Side-chain variants of a nanobody against YffB

The target is protein YffB from Pseudomonadota: MTELYGIRNCDTCKKARAWLETRGIAYRFHELRENGLDRPVLEEMERALGWESLLNRRSTTWRQLSETDRQDLTREKSLQLMLRFPTLIKRPVLVANDKIFAGFSPEQYQGIL

The starting binder is a nanobody (VHH): QVQLQESGGGLVQAGGSLRLSCTTSGRTSDIDVLSWFRQAPGEEREFVGAILLDEDYIDYADSVKGRFTISRDNAKNTFYLQMNSLKTEDTAVYYCAAVVGLYLDDGKPKPYWGQGTQVTVSS

A model of the two together, with the target as the first chain:
Amino acid sequence: MTELYGIRNCDTCKKARAWLETRGIAYRFHELRENGLDRPVLEEMERALGWESLLNRRSTTWRQLSETDRQDLTREKSLQLMLRFPTLIKRPVLVANDKIFAGFSPEQYQGIL
Amino acid sequence: QVQLQESGGGLVQAGGSLRLSCTTSGRTSDIDVLSWFRQAPGEEREFVGAILLDEDYIDYADSVKGRFTISRDNAKNTFYLQMNSLKTEDTAVYYCAAVVGLYLDDGKPKPYWGQGTQVTVSS
């Protein structure tokens, strides 16, 4: 089953959903802001992509963090931040065919799906 | 409700060009995606390309990338497929489609289809 994690009103997430829909690919959409993310699922994403790559430092959520929260990042601290504030996770995250990819790229989606 | 009507199909020699049109009517402001599909005899319907209206983003199937161009004229509620460098394998019935409700949480996007227009590419 193809799983897509993201934010409903995110432009990149909309492009990914349209790409999947126009190609008739069945998928389940997981809305991160409304439903959050279970730690085991986040850990799986982190193992595949790395916490530094998964963390969205260009987000409004990142800019609104305290200076203390942004300093001295480690794997565990970054996971805790992403669990508390799922909008820190790069989006969308595609999980399909034993592969995980963050962002939207038609070329990468074609290779995975 | 959305209605779609294709036009512009016909017979063309390999290497030639053809422009298809799709006129949309009804609740056209509700459309999230406009797309072209094609179906050759004995084959399943195949994605050709799409435009995401809110994002002004256009996507193409690999088989047509660089040869086909999607455009639209909002004043005429018309959606185009310009097909250049046509090959015999492009022979198919071409359909336009509109998707409404793609981004709703209930996961029930509503597709609307045109009647199709035949494109035949001769060698």

The site centres on a helical stretch of YffB from K14 to R23, where charged side chains surround the smaller A18 and T22. Target loop residues R8, Y27 and F104 and strand residue F29 border it. The starting nanobody meets the helix with CDR2 at K14, K15, A18 and R23, with CDR3 along K14, R17, A18 and E21, and with its framework residues F37 and F47 around T22. Both chains are numbered sequentially, without an antibody numbering scheme.

All structures and binding outcomes here are computed, not measured. Each variant is built on the baseline, the best design up to that point, and compared with it.

1. D59→L replaces a CDR2 aspartate that forms a salt bridge with target R23. The mutation is predicted to weaken binding and is not kept. The variant has no reliably modelled position on the target, but leucine cannot pair with arginine's charge, so losing the bridge is a likely cost.

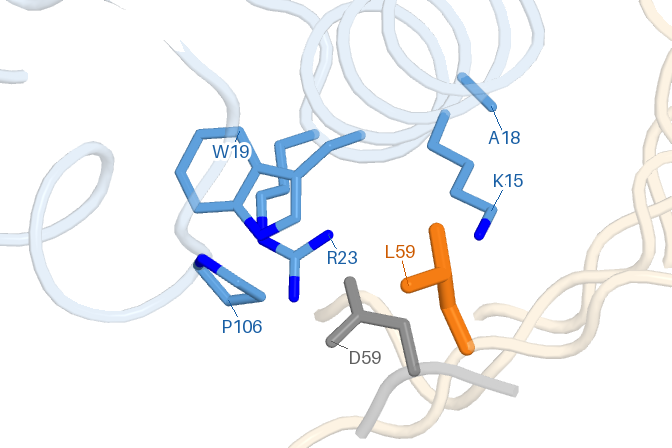
D59→L beside target K15, W19 and R23, with the old side chain gray, the new one orange and target residues blue. Only one of the repeated predictions is pictured each time, with dashes for its possible hydrogen bonds; the description keeps to bonds found in a majority of the models.

2. L34→I/L104→S changes a CDR1 leucine with no consistent target contact and a CDR3 leucine that grazes target R17. The pair comes out behind in the prediction, so the baseline stays. The modelled complex is uncertain, and such sparse original contacts neither explain the loss nor assign it to one mutation.

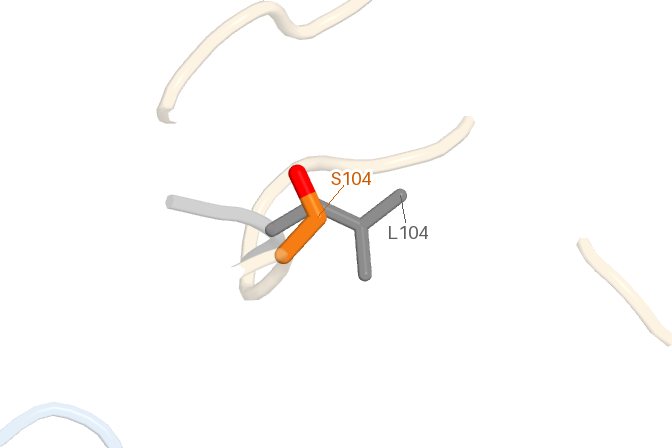
L104→S on the binder, with no target residue near enough to be drawn.

3. Y57→W enlarges a CDR2 aromatic residue that rests against target K15. Predicted affinity is much higher, and this variant becomes the baseline. W57 keeps the K15 contact and also reaches target F104, suggesting that its larger ring spans the lysine's hydrocarbon stem and the phenyl ring. Elsewhere, binder L52 gains contact with target K14. Binder Y103 gains a backbone hydrogen bond to target R8, while losing its hydrogen bond to the K14 backbone and its packing against R17.

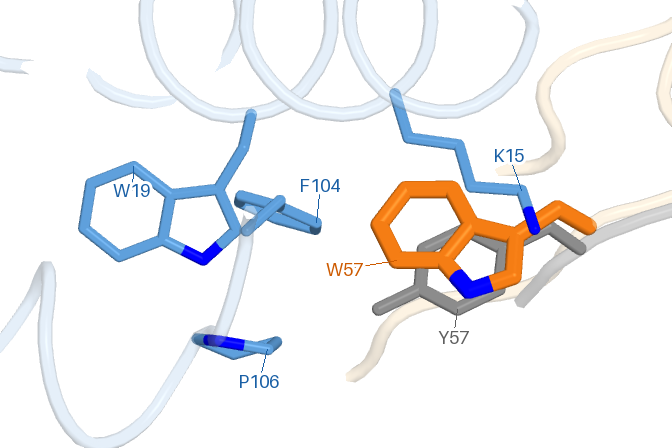
Y57→W among target K15, W19, F104 and P106.

4. L102→I alters a CDR3 leucine lying across target R17, A18 and E21. Predicted affinity is lower, and leucine stays. I102 touches the same three residues and adds a backbone hydrogen bond to R17, so the contacts do not explain the result. Branching closer to the backbone may fit this surface less well.

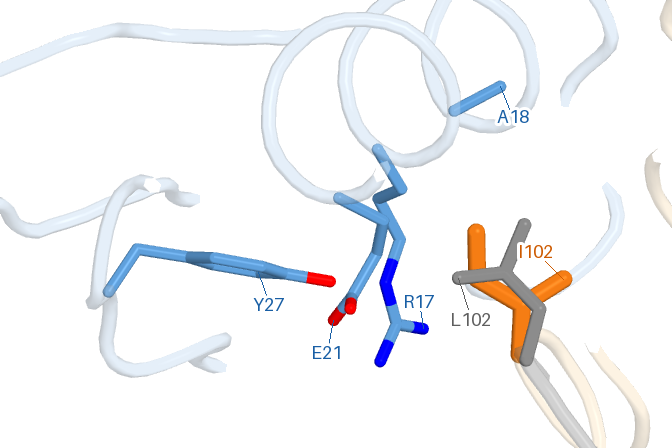
L102→I beside target R17, A18, E21 and Y27.

5. L52→W/P109→E changes a CDR2 leucine that contacts target K14, K15 and A18, and a CDR3 proline that contacts target E21. The variant falls far behind in the prediction and is dropped. No dependable binding geometry emerges. Tryptophan may crowd the helix and glutamate may repel E21, but the two effects cannot be separated.

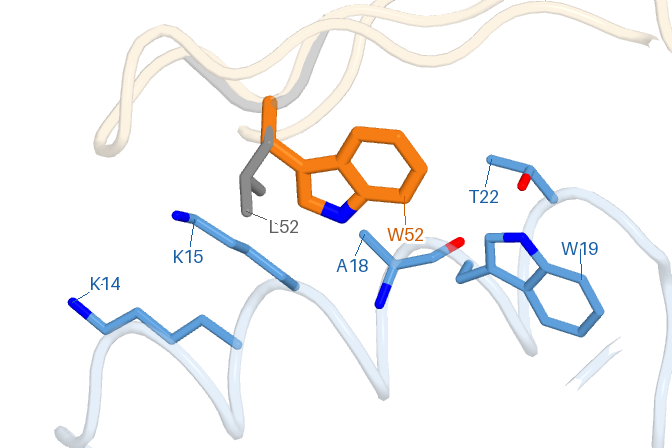
L52→W laid onto the baseline's pose, near target K14, K15, A18, W19 and T22.

6. V33→Y puts a large ring in place of a CDR1 valine that only brushes target A18 and T22. This is predicted to weaken binding, so valine remains. Y33 packs against target A18, E21 and T22, and binder Y103 gains packing against target R8. However, binder L52 loses A18 and binder L102 loses E21. The ring seems to make its contacts at the expense of these two leucines.

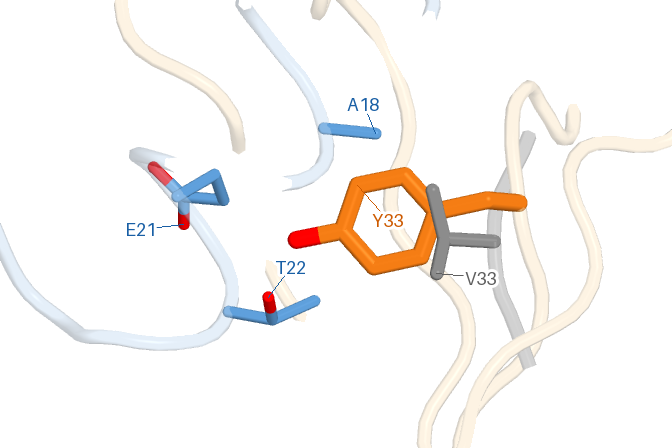
V33→Y facing target A18, E21 and T22.

7. E55→G/V99→L changes two loops. In CDR2, E55 forms a salt bridge with target K14 but also presses against the like-charged target D11, while V99 in CDR3 touches target E21. The pair is predicted to strengthen binding, and both mutations join the baseline. G55 makes no lasting contact, and L99 still packs against E21. Binder D54 now lies near D11, and binder L52 loses contact with target A18. Removing an acid beside D11, freeing the loop with glycine or fitting E21 better could each contribute, but neither mutation is tested alone.

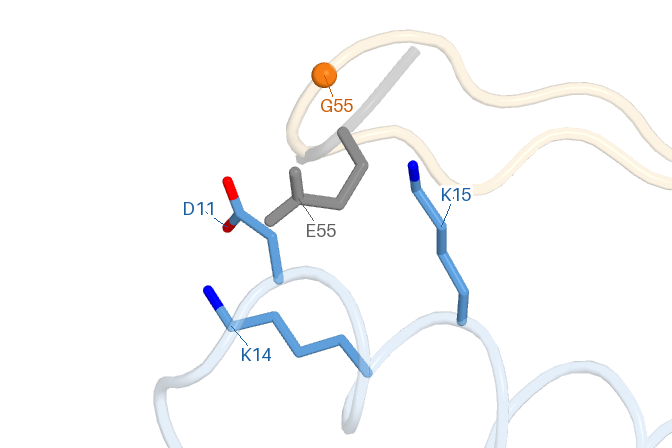
E55→G near target D11, K14 and K15.

8. L104→F places an aromatic ring at a CDR3 position that now just skims target R8. Predicted affinity is essentially unchanged, and the baseline keeps leucine. The new phenylalanine only grazes target R17, probably sitting too far out to bury much surface.

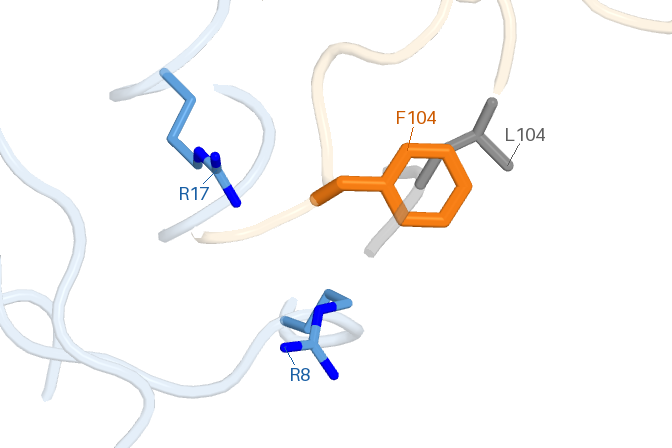
Binder L104→F with target R8 and R17.

9. L52→D/K110→H replaces the leucine lying against target K14 and K15, along with a CDR3 lysine that has no regular partner on the target. Predicted affinity is much lower, and neither mutation is kept. The complex cannot be modelled with confidence. An acid near two lysines may look attractive, but their stems are nonpolar, and exchanging leucine for a short, charged group plausibly sacrifices packing. An effect of H110 cannot be excluded.

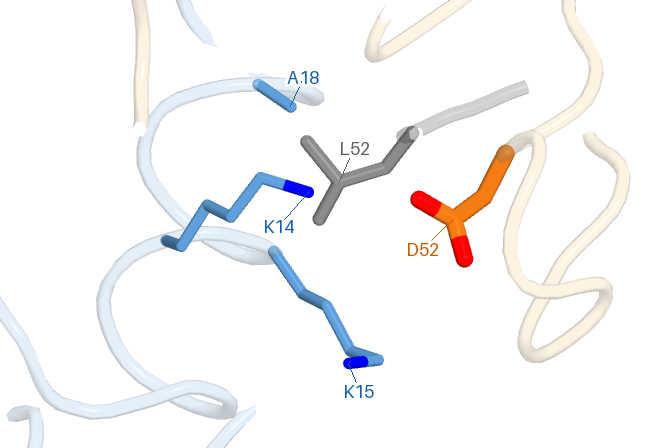
L52→D beside target K14, K15 and A18.

10. L102→E introduces a charge where leucine covers target R17, A18 and E21. The mutation is predicted to weaken binding greatly and is discarded. Its new contacts are uncertain. Although glutamate could in principle pair with R17, it would also lie over nonpolar A18 and beside acidic E21, probably a poor setting for a carboxylate.

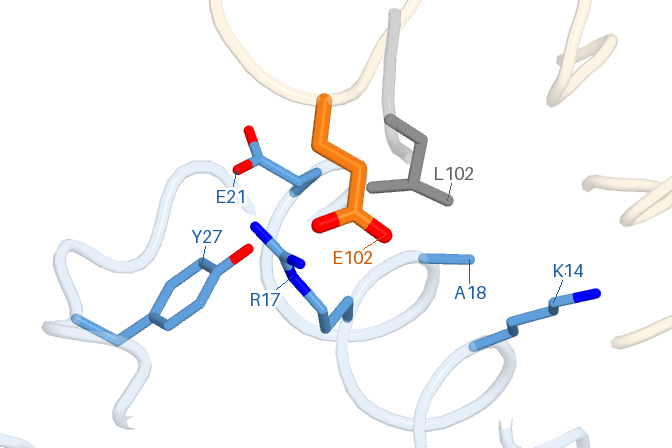
L102→E laid onto the baseline's pose, near target K14, R17, A18, E21 and Y27.

11. S35→T/L52→N changes a CDR1 serine in light contact with target T22 and the leucine against target K14 and K15. The variant comes out far behind in the prediction, leaving the baseline in place. It has no well-defined placement on the target. Asparagine is close to leucine in size but polar, so lost hydrophobic packing is again plausible, though T35 may share the cost.

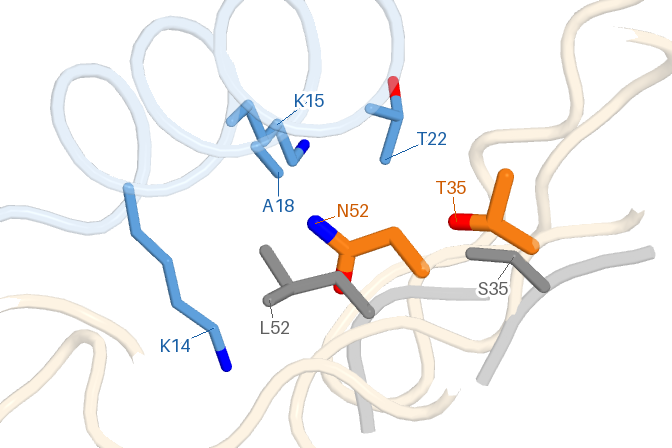
S35→T/L52→N with target K14, K15, A18 and T22.

12. L102→Y/Y103→N alters adjacent CDR3 residues: the leucine on target R17, A18 and E21, and the tyrosine on target K14. Predicted affinity drops sharply, and the pair is set aside. There is no trustworthy model of the new contacts. Tyrosine may be too bulky at 102, and asparagine too short at 103 to cover the lysine.

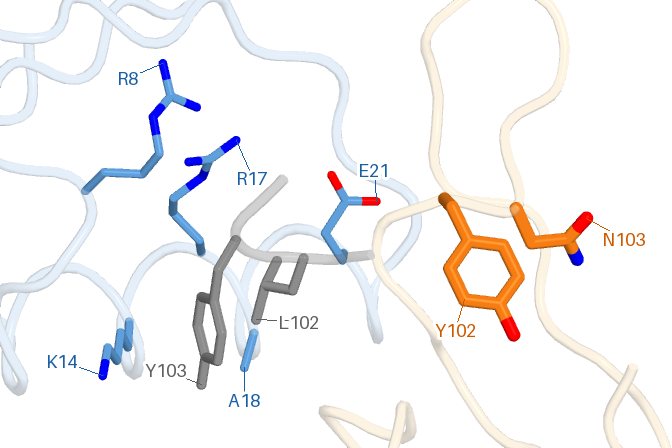
L102→Y/Y103→N laid onto the baseline's pose, near target R8, K14, R17, A18 and E21.

13. S35→M/L104→F enlarges two binder residues with marginal contacts, S35 at target T22 and L104 at target R8. The variant comes out behind in the prediction and is not carried forward. M35 now packs against T22, while the phenylalanine only brushes R8. Because L104→F alone makes little difference, methionine is the likelier cause, perhaps because space near T22 is limited.

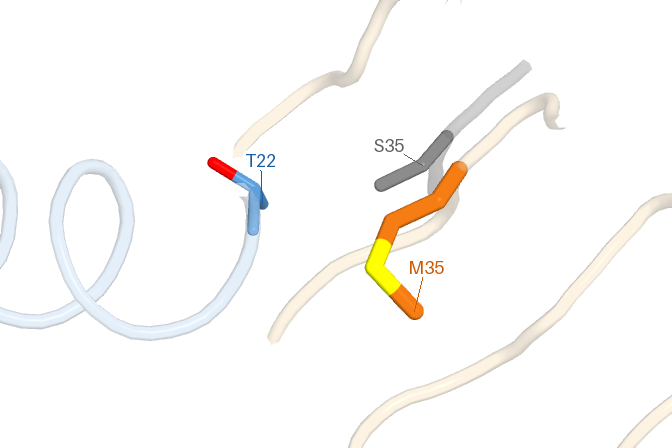
S35→M next to target T22.

14. L102→Y/Y103→E replaces the leucine over target R17, A18 and E21 with a ring, and the tyrosine against target K14 with an acid. Predicted binding is far weaker, so the baseline holds. The binder's position is unresolved. Any attraction between the glutamate and K14 appears insufficient to offset changing both packing residues.

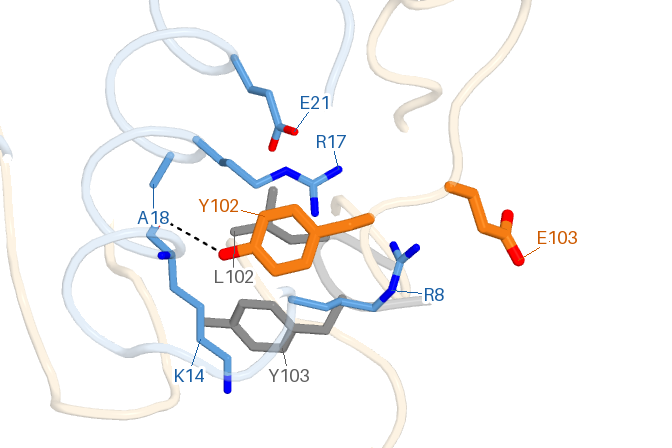
L102→Y/Y103→E with target R8, K14, R17, A18 and E21.

15. D54→R/L102→E reverses the charge of a CDR2 aspartate that lies near target D11 and forms a salt bridge with target K14. It also replaces the leucine on target R17, A18 and E21. Predicted affinity is far lower, and both mutations are dropped. The model settles on no reliable arrangement. Since L102→E alone gives a large predicted loss, this variant says little about arginine at 54.

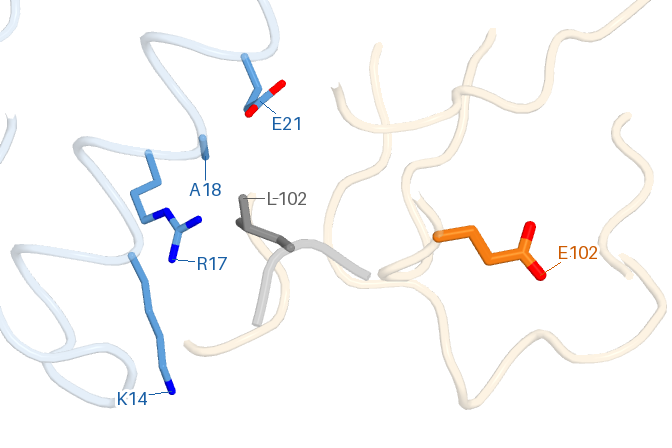
L102→E laid onto the baseline's pose, beside target K14, R17, A18 and E21.

16. L104→S/P109→K changes the CDR3 leucine that skims target R8 and the proline that rests on target E21. The pair comes out ahead in the prediction and becomes the baseline. K109 keeps the packing against E21 and adds a salt bridge to it, despite lying near the positive target R17, which S104 only grazes. Two like-charge pairings also disappear: binder D54 with target D11, and binder D105 with target E34. The new bridge is a plausible source of the gain, although K109 is not tested apart from S104.

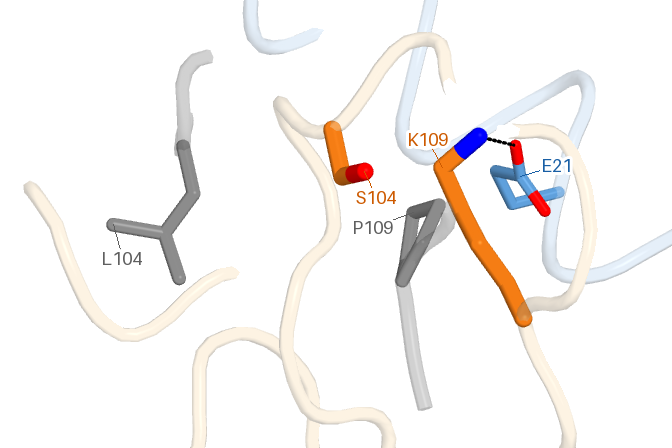
L104→S/P109→K with target E21.

The best design overall carries E55→G/Y57→W/V99→L/L104→S/P109→K, and its predicted affinity is far higher than that of the starting nanobody. Its interface is modelled with confidence, and its sequence is: QVQLQESGGGLVQAGGSLRLSCTTSGRTSDIDVLSWFRQAPGEEREFVGAILLDGDWIDYADSVKGRFTISRDNAKNTFYLQMNSLKTEDTAVYYCAALVGLYSDDGKKKPYWGQGTQVTVSS

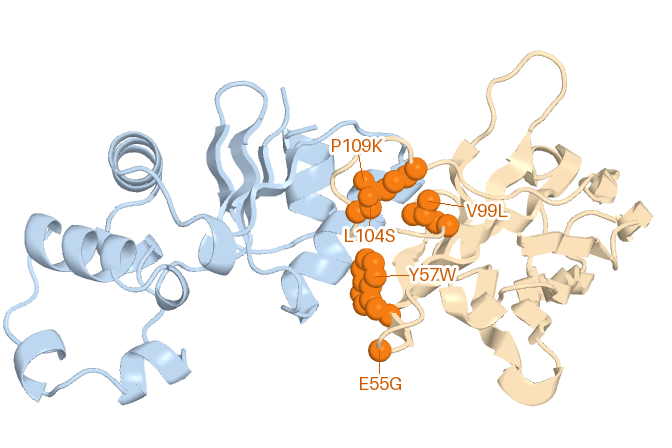
The final complex, with the target pale blue, the binder pale orange and side chains that differ from the start as orange spheres.

Against this target, the predictions favor nonpolar packing along the helix, bordered by complementary charges. Binder positions 52 and 102 favor leucine, the first over target K14, K15 and A18 and the second over R17, A18 and E21. The evidence is firmer at 102, where single mutations isolate the effect. Tryptophan at 57, spanning target K15 and F104, gives the clearest predicted gain. Binder Y103 adds packing against target R8 and K14, binder L99 against E21, and binder F47 against T22 and R23.

Around this core, the favored design pairs binder D54 with target K14, D59 with target R23, D105 with target R8 and R17, and K109 with target E21. It needs no side chain at binder position 55 and little contact from 104. The predictions argue against removing the acid at 59, placing polar or oversized residues at 52 or 102, and adding bulk at 33 or 35, where extra contacts come with lower predicted affinity.